The surface to be covered here has no single character. Greasy and aromatic side chains sit among acidic and basic ones, and a loop between them offers its backbone as well as its side chains. A binder has to bury the greasy parts, answer charge with opposite charge, and satisfy polar backbone groups, all in one pose.

The target is a rhodanese domain-containing protein from Diphyllobothriidae, a family of tapeworms; the sequence shown may be one domain of it. The binder is a nanobody, numbered sequentially along the chain. Every structure and every verdict on binding below is computed by a model, and nothing has been measured.

Target sequence: MLVVQKRLAALANQVRVQSLRWLAYSAVKRREPGGSNELDITWAQLKRLQDCSSPSELVVIDVRCEEDAFRRGILKGAINIPLDDLYYAFLLPEDRFLSKYGCRKPNEDTQIVLYCSHNRRAQLARRKLAYFGIPGCICLSGGIEELYKERANS

Starting binder sequence: QVQLVESGGSLVQPGGSLRLSCAASGRTSNINRIGWFRQAPGKEREFVAAIAWRNGGANYADSAKGRFTLSRDNTKNTVYLQMNSLKPDDTAVYYCAAPGIIEEPTDGDDYGYWGQGTQVTVSS

Backbone model:
Amino acid sequence: MLVVQKRLAALANQVRVQSLRWLAYSAVKRREPGGSNELDITWAQLKRLQDCSSPSELVVIDVRCEEDAFRRGILKGAINIPLDDLYYAFLLPEDRFLSKYGCRKPNEDTQIVLYCSHNRRAQLARRKLAYFGIPGCICLSGGIEELYKERANS
Amino acid sequence: QVQLVESGGSLVQPGGSLRLSCAASGRTSNINRIGWFRQAPGKEREFVAAIAWRNGGANYADSAKGRFTLSRDNTKNTVYLQMNSLKPDDTAVYYCAAPGIIEEPTDGDDYGYWGQGTQVTVSS
């Protein structure tokens, strides 16, 4: 009885995580049906994902160089892994990843959202991660610079 | 608000060692990372090293690898940059920094927190 209940709870959580991914994925696809860049999301969609996700379900990665993150700021909850370091970062054991980046290493059930200043490095990061066996990453459309409009003008 | 204060910069001979300190105060619960940057005369500021605030994992620029070590004293809200085998090319003003946290698209808060800088001079 208890073993069956634990397995049912684990399956329910996995379905919930997949539903969150389906929601974000469907919204992006409907906005760009048939497009090759269908895996982009808006800030509003990202904020909704963050509001209904735990740290084990969603990881946001800033792929800019360190100085950009220190100079220009980083999204709340994001970790910074520069594009050139992605391969080595994902080779780290889970405890080393946690030590270095302050969050759990993504697993198969983790939705990864990538961003950079605009979109180019994030798209490259997505392709790199897919090549390394980590598919399904999505990118923040327009990058963080869309969020800086008021800060850039002040 | 977070305030960062560097100390420990001085004049040293090539091959020497020096330890810089970065003391954090204020709302330190908002700090996730502390980084060190340096700016040599006539050059742009460049990244040296960064350390995760909570658990001490560190990243180094190529120019620092093997010679510089970051550490954190959990009880003092202080990060140390131990610099060994110093070269004239290491002469610069060294800054510690922490990134600003962006919560909303229209947030006009500070981009980041930076110390005043401490001068390191390596010459014979």

On the target, F70 lies between acidic E66 and E67 and basic R71 and R72. The loop from G73 to A78 follows, and W43, K47, L147 and Y148 line another part of the site. The starting binder is the first reference. Its CDR3 does much of the work: P99 rests on F70 and I74, and I102 lies along the loop. Each variant below is built on the reference of the moment.

**Variant 1: E104→L with G112→F**

For the binder carrying E104→L and G112→F, association with the target is predicted to be strongly disfavored relative to the reference. Both positions are in CDR3. In the reference, E104 forms a salt bridge with the target's K47, while G112 only grazes F70. The variant yields no pose the model trusts, so its new contacts can't be read. Leucine has no charge to offer K47, which may contribute, but the bulky phenylalanine arrives at the same time and the two effects can't be separated. The reference stays.

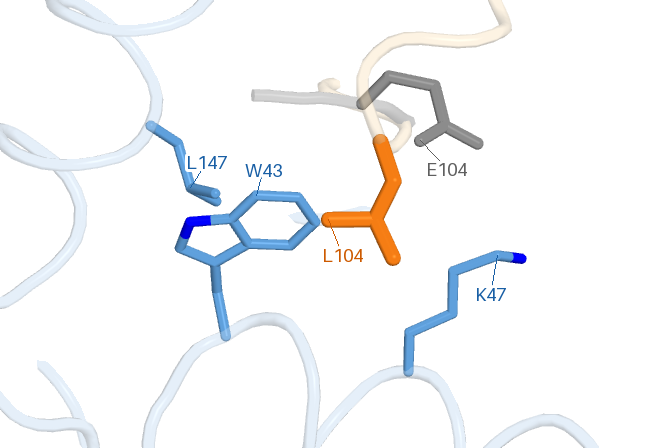
Close-up of E104→L, with the old side chain in gray, the new one in orange, and target residues W43, K47 and L147 in blue. Only one of the repeated predictions is pictured each time, with dashes for its possible hydrogen bonds; only those that persist from model to model count as bonds in the text.

**Variant 2: I101→R**

With I101→R, the binder is expected to bind far less tightly. I101, in CDR3, lies against the target's K76 in the reference. Once arginine replaces it, the model no longer settles on a reliable pose. This swap is alone, so the loss belongs to it. A likely reason is charge: arginine brings a positive group to a spot beside a lysine that is already positive. The reference is unchanged.

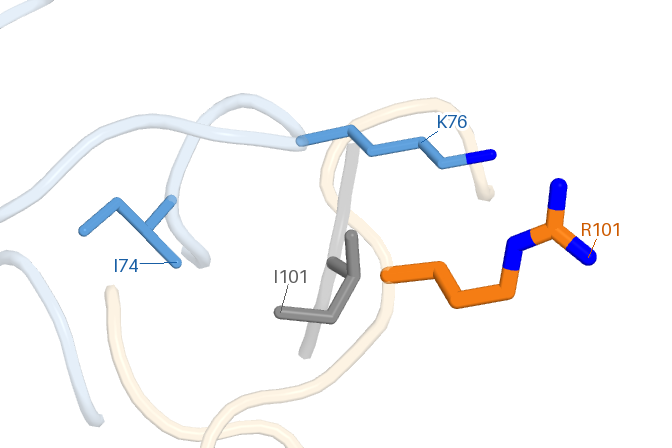
Close-up of I101→R, laid onto the earlier design's pose, with target residues I74 and K76.

**Variant 3: N55→S with I102→L**

Assessed N55→S and I102→L; the binder underperforms the reference by a wide margin, as modelled. N55, in CDR2, uses its side chain to hydrogen-bond the backbone of the target's L98. I102, in CDR3, covers G73, I74 and L75, and its own backbone bonds with I74 and K76. No dependable pose survives the double swap. Both residues are well engaged beforehand, and serine is shorter than asparagine, so the L98 bond may be harder to reach. Which swap does the damage remains open. The reference stays.

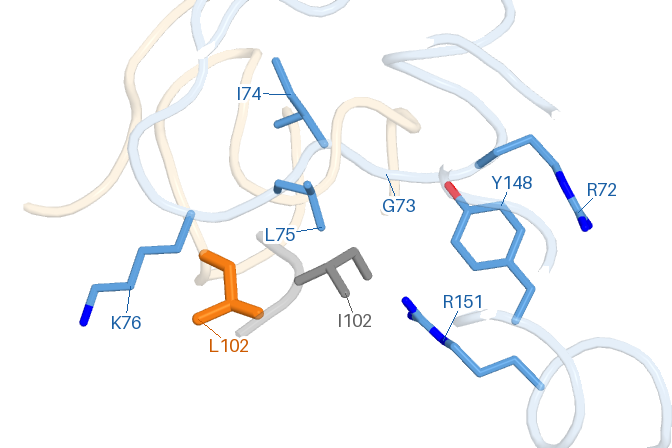
Close-up of I102→L, laid onto the earlier design's pose, with target residues R72, G73, I74, L75, K76, Y148 and R151.

**Variant 4: Y111→G**

For the binder carrying Y111→G, association with the target is predicted to be on par with the reference. Y111, in CDR3, lies against the target's R72. Glycine gives that contact up and only brushes R71. Losing a whole aromatic ring at so little predicted cost suggests that the ring adds little here. With no gain to bank, the swap is not carried forward.

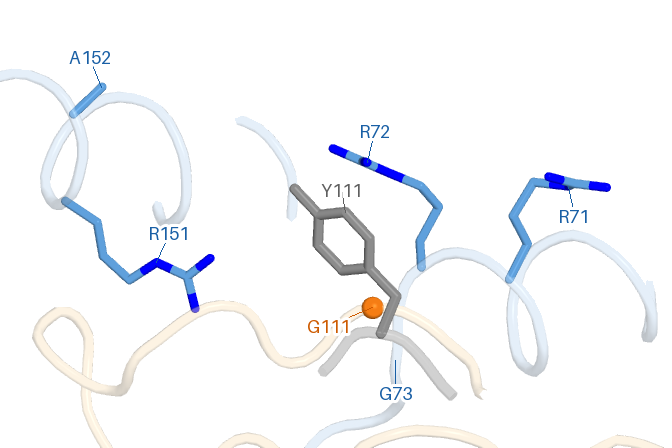
Close-up of Y111→G, with target residues R71, R72, G73, R151 and A152.

**Variant 5: I101→M, T106→I and Y111→I**

With I101→M, T106→I and Y111→I, the binder is expected to bind about as tightly as the reference. All three are in CDR3. M101 keeps the contact with the target's K76. T106 has no steady contact beforehand; I106 rests on Y148, and its backbone bonds with L147. I111 still covers R72 and adds Y148, which I102 now touches too. The added contacts bring no predicted gain, and the contacts don't say why. At 101, an uncharged side chain is at least tolerated in this company, unlike arginine. None of the three is kept.

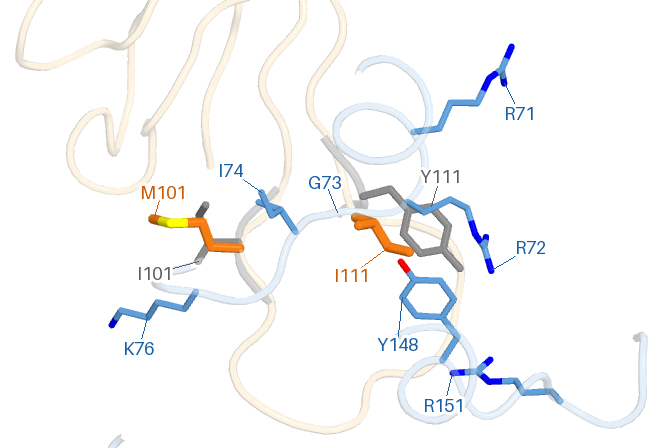
Close-up of Y111→I and I101→M, with target residues R71, R72, G73, I74, K76, Y148 and R151.

**Variant 6: A52→Q, A97→M and G100→F**

Assessed A52→Q, A97→M and G100→F; the binder is predicted to underperform the reference by a wide margin. A52, in CDR2, has no steady contact, and A97, in CDR3, just touches the target's F70. G100, also in CDR3, forms a backbone-to-backbone hydrogen bond with I74. The variant gives no trustworthy pose. All three swaps add bulk, and crowding is a plausible cause, though the trio hides which one matters. The reference stays.

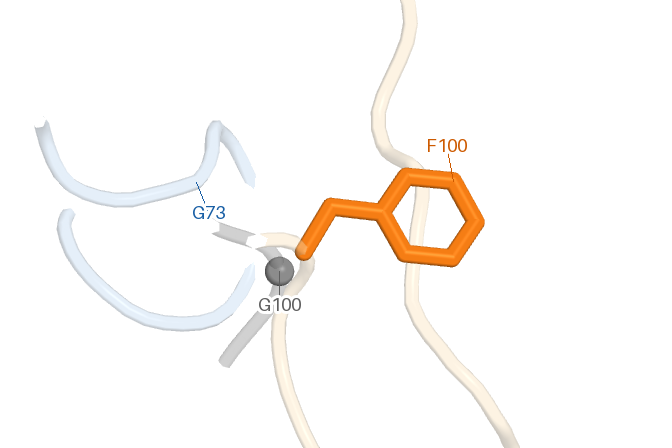
Close-up of G100→F, with target residue G73.

**Variant 7: N55→D, A98→P and G100→K**

For the binder carrying N55→D, A98→P and G100→K, association with the target is predicted to be disfavored relative to the reference, plainly but not drastically. D55 trades the bond to the backbone of L98 for a salt bridge with the target's K100. P98 still only skims F70, as A98 does. K100 of the binder keeps the backbone bond with I74 and lies against G73. Elsewhere N32 gains a bond to the backbone of Y101, while F37 lets go of E67. On contacts alone this looks respectable, so they don't explain the drop. The reference is unchanged.

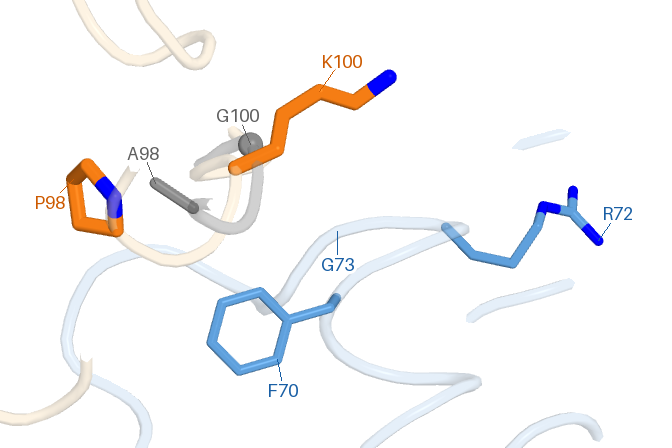
Close-up of G100→K and A98→P, with target residues F70, R72 and G73.

**Variant 8: G100→N**

With G100→N, the binder is expected to bind far less tightly. Here position 100 is changed alone. The glycine's backbone bond with the target's I74 is the contact at stake, and with asparagine the model finds no pose it can stand behind. Asparagine is polar and modest in size, so greasiness or great bulk can't be the whole story. Perhaps there is little room for any side chain at this point. The reference stays.

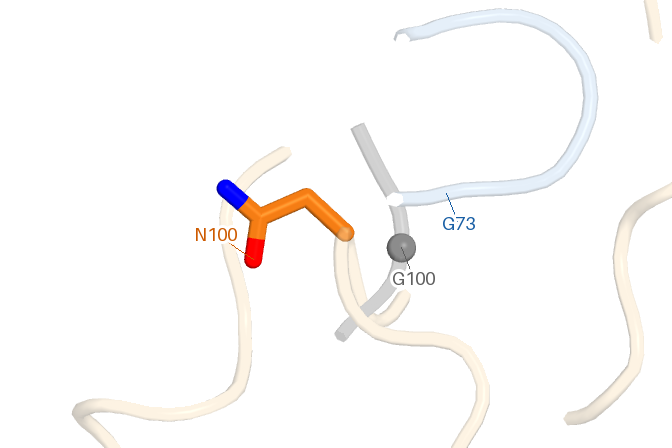
Close-up of G100→N, with target residue G73.

**Variant 9: N32→Y**

Assessed N32→Y; the binder outperforms the reference in the model's prediction. N32, in CDR1, has no steady contact with the target. Y32 lies against I74 and hydrogen-bonds the backbone of N80. Tyrosine can do both jobs, since it pairs a broad aromatic ring with a polar hydroxyl, and that probably accounts for the gain. N32→Y is carried forward, and the binder with Y32 is the new reference.

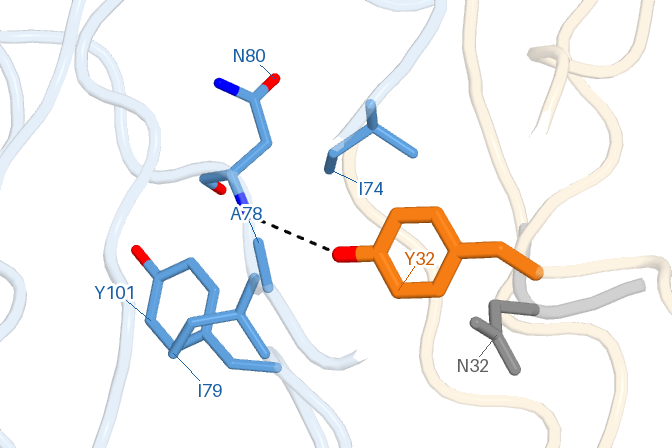
Close-up of N32→Y, with target residues I74, A78, I79, N80 and Y101.

**Variant 10: D110→Q**

For the binder carrying D110→Q, association with the target is predicted to be strongly disfavored relative to the reference. D110, in CDR3, has no steady contact, and neither does Q110. What changes is the pose, which shifts as a whole. Y32 loses its bond to the backbone of N80, and A50 and A97 both come away from F70, while I102 picks up Y148. The swap removes a negative charge, but the contacts don't show why that should move the binder. The reference keeps D110.

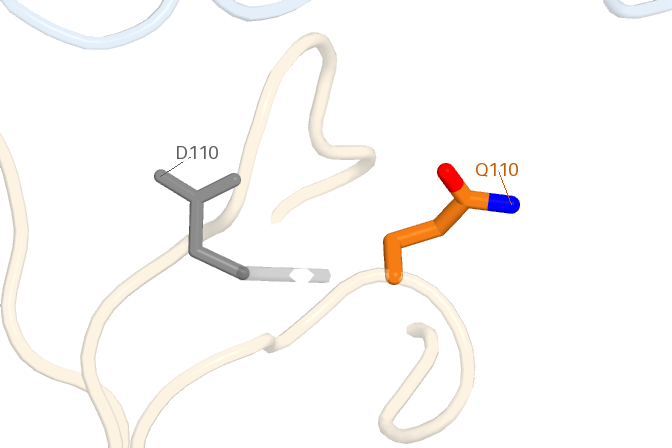
Close-up of D110→Q, with the old binder laid onto the new pose and no target residue close enough to be drawn.

**Variant 11: Y32→A with P105→S**

With Y32→A and P105→S, the binder is expected to bind far less tightly. A32 loses both the contact with the target's I74 and the bond to the backbone of N80. P105, in CDR3, rests on W43 and E150 in the reference, and S105 touches nothing steadily. I102 and E104 pick up new neighbors, L147 and Y148 for the first and W43 for the second, without rescuing the prediction. Two small side chains replace two that cover more surface, which fits the loss, though their shares can't be divided. The reference stays.

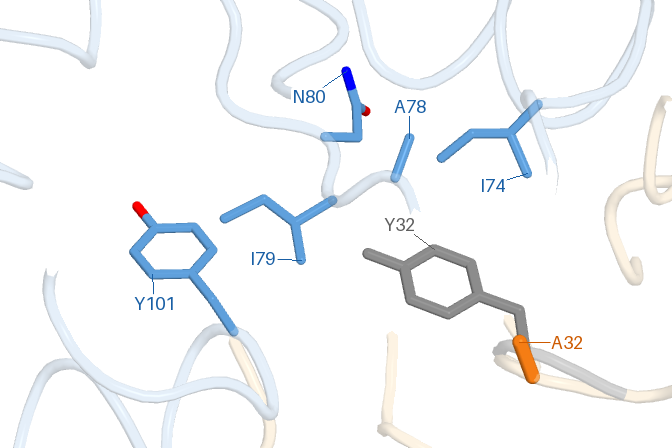
Close-up of Y32→A, with target residues I74, A78, I79, N80 and Y101.

**Variant 12: N59→K with G112→Y**

Assessed N59→K and G112→Y; the binder underperforms the reference by a wide margin, as predicted. N59, in CDR2, makes light contact with the target's E66 and K100, and G112 lightly touches F70. No reliable pose comes out of the pair. Lysine might be drawn to E66 but repelled by K100, and tyrosine puts a large ring where there was no side chain. Either could be at fault. The reference is unchanged.

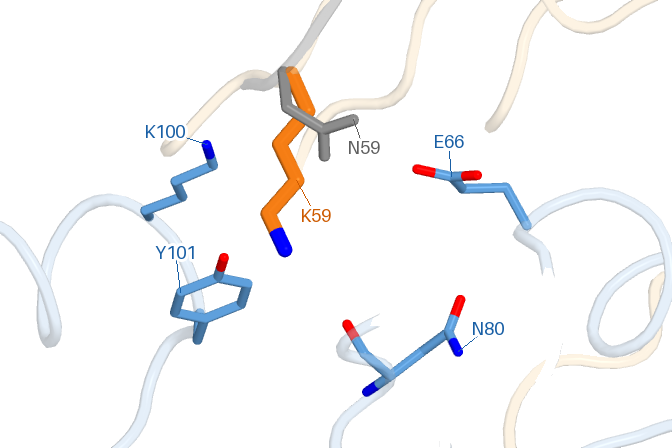
Close-up of N59→K, laid onto the earlier design's pose, with target residues E66, N80, K100 and Y101.

**Variant 13: A52→L, D110→Q and Y111→G**

For the binder carrying A52→L, D110→Q and Y111→G, association with the target is predicted to be favored over the reference. L52 reaches the target's Y101, where A52 has no steady contact. Q110 grazes R72 and R151. G111 gives up Y111's contacts with R72 and Y148 and its backbone bond with G73. The new greasy contact from L52 may help, but no variant isolates it. D110→Q, so costly alone, is evidently acceptable in this company. All three swaps are carried forward into a new reference.

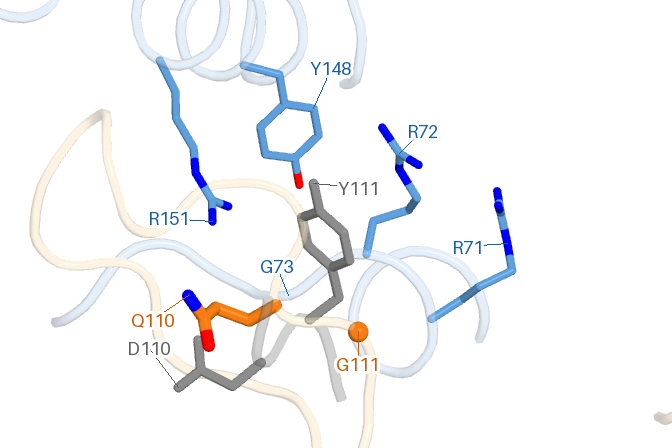
Close-up of Y111→G and D110→Q, with target residues R71, R72, G73, Y148 and R151.

**Variant 14: I34→V with P99→M**

With I34→V and P99→M, the binder is expected to bind more tightly than the reference. V34, in CDR1, just touches the target's F70, as I34 does. M99, in CDR3, keeps P99's contacts with F70 and I74 and adds A69, G73 and N80. Y32 also gains Y101, and R33 bonds the backbone of K100, while I102 lets go of L75. Methionine's longer, greasy side chain plausibly explains the wider coverage, though the swaps are tested only together. Both are carried forward, making another new reference.

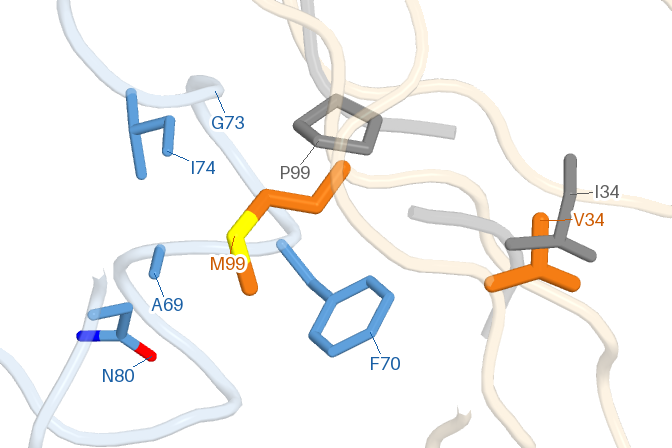
Close-up of P99→M and I34→V, with target residues A69, F70, G73, I74 and N80.

**Variant 15: D107→P**

Assessed D107→P; the binder is predicted to perform like the reference. D107, in CDR3, lies against the target's A152, and P107 does the same. Alanine carries no charge, so this contact probably doesn't depend on the aspartate's. The reference keeps D107.

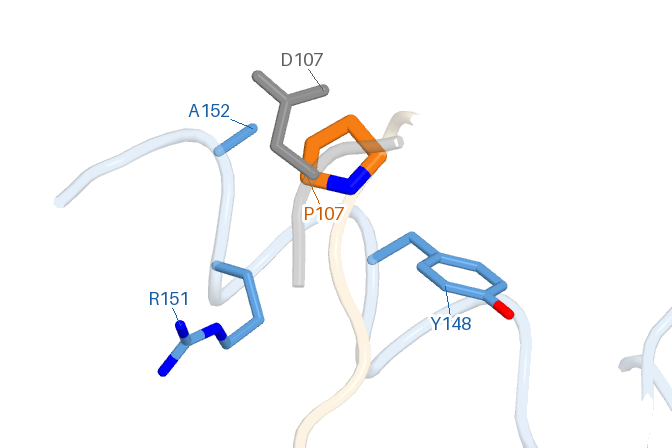
Close-up of D107→P, with target residues Y148, R151 and A152.

**What this target wants from a binder**

The best design overall is the reference that enters the last comparison. It carries N32→Y, I34→V, A52→L, P99→M, D110→Q and Y111→G, and is predicted to bind far better than the starting binder.

Final binder sequence: QVQLVESGGSLVQPGGSLRLSCAASGRTSNIYRVGWFRQAPGKEREFVAAILWRNGGANYADSAKGRFTLSRDNTKNTVYLQMNSLKPDDTAVYYCAAMGIIEEPTDGDQGGYWGQGTQVTVSS

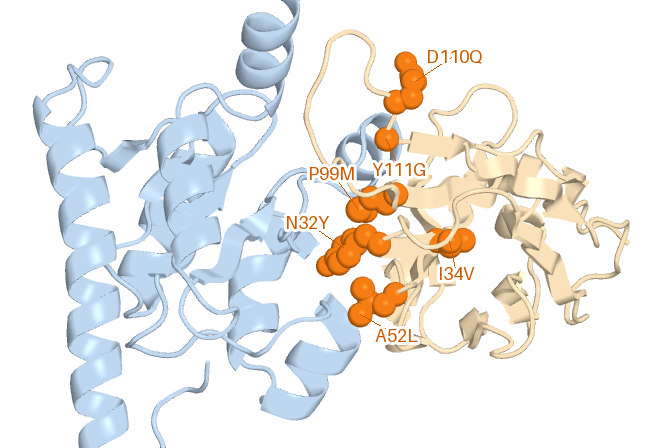
The whole final complex, with the target in pale blue, the binder in pale orange, and the side chains that differ from the start as orange spheres.

The predictions favor a binder that closes around F70 and the loop after it. Position 32 is the clearest case: tyrosine improves on asparagine when swapped alone, and in the final model it touches I74, I79, N80 and Y101. At 99, a long, flexible, greasy side chain looks better than proline, with the caution that I34→V came along. Leucine at 52 belongs to a favorable trio, so its own worth is unproven.

Position 100 is best left as glycine: asparagine fails alone, and phenylalanine and lysine both sit in losing combinations. Position 101, beside K76, calls for an uncharged, greasy side chain and not arginine. I102 anchors the loop through side chain and backbone, and its one replacement, leucine, appears in a losing pair. Acidic residues suit the basic patches: in the final model E103 pairs with K76 and E104 with R151. Removing the charge at 104 coincides with a large loss, though not in isolation. Aromatic swaps at 112 also appear only in losing pairs, so bulk there is a risk.

Position 111 is forgiving, since glycine alone matches tyrosine. Position 110 is a warning about context: the same glutamine is harmful alone and acceptable in a winning trio. A swap's predicted value belongs to the binder around it, and contacts gained don't always mean tighter predicted binding.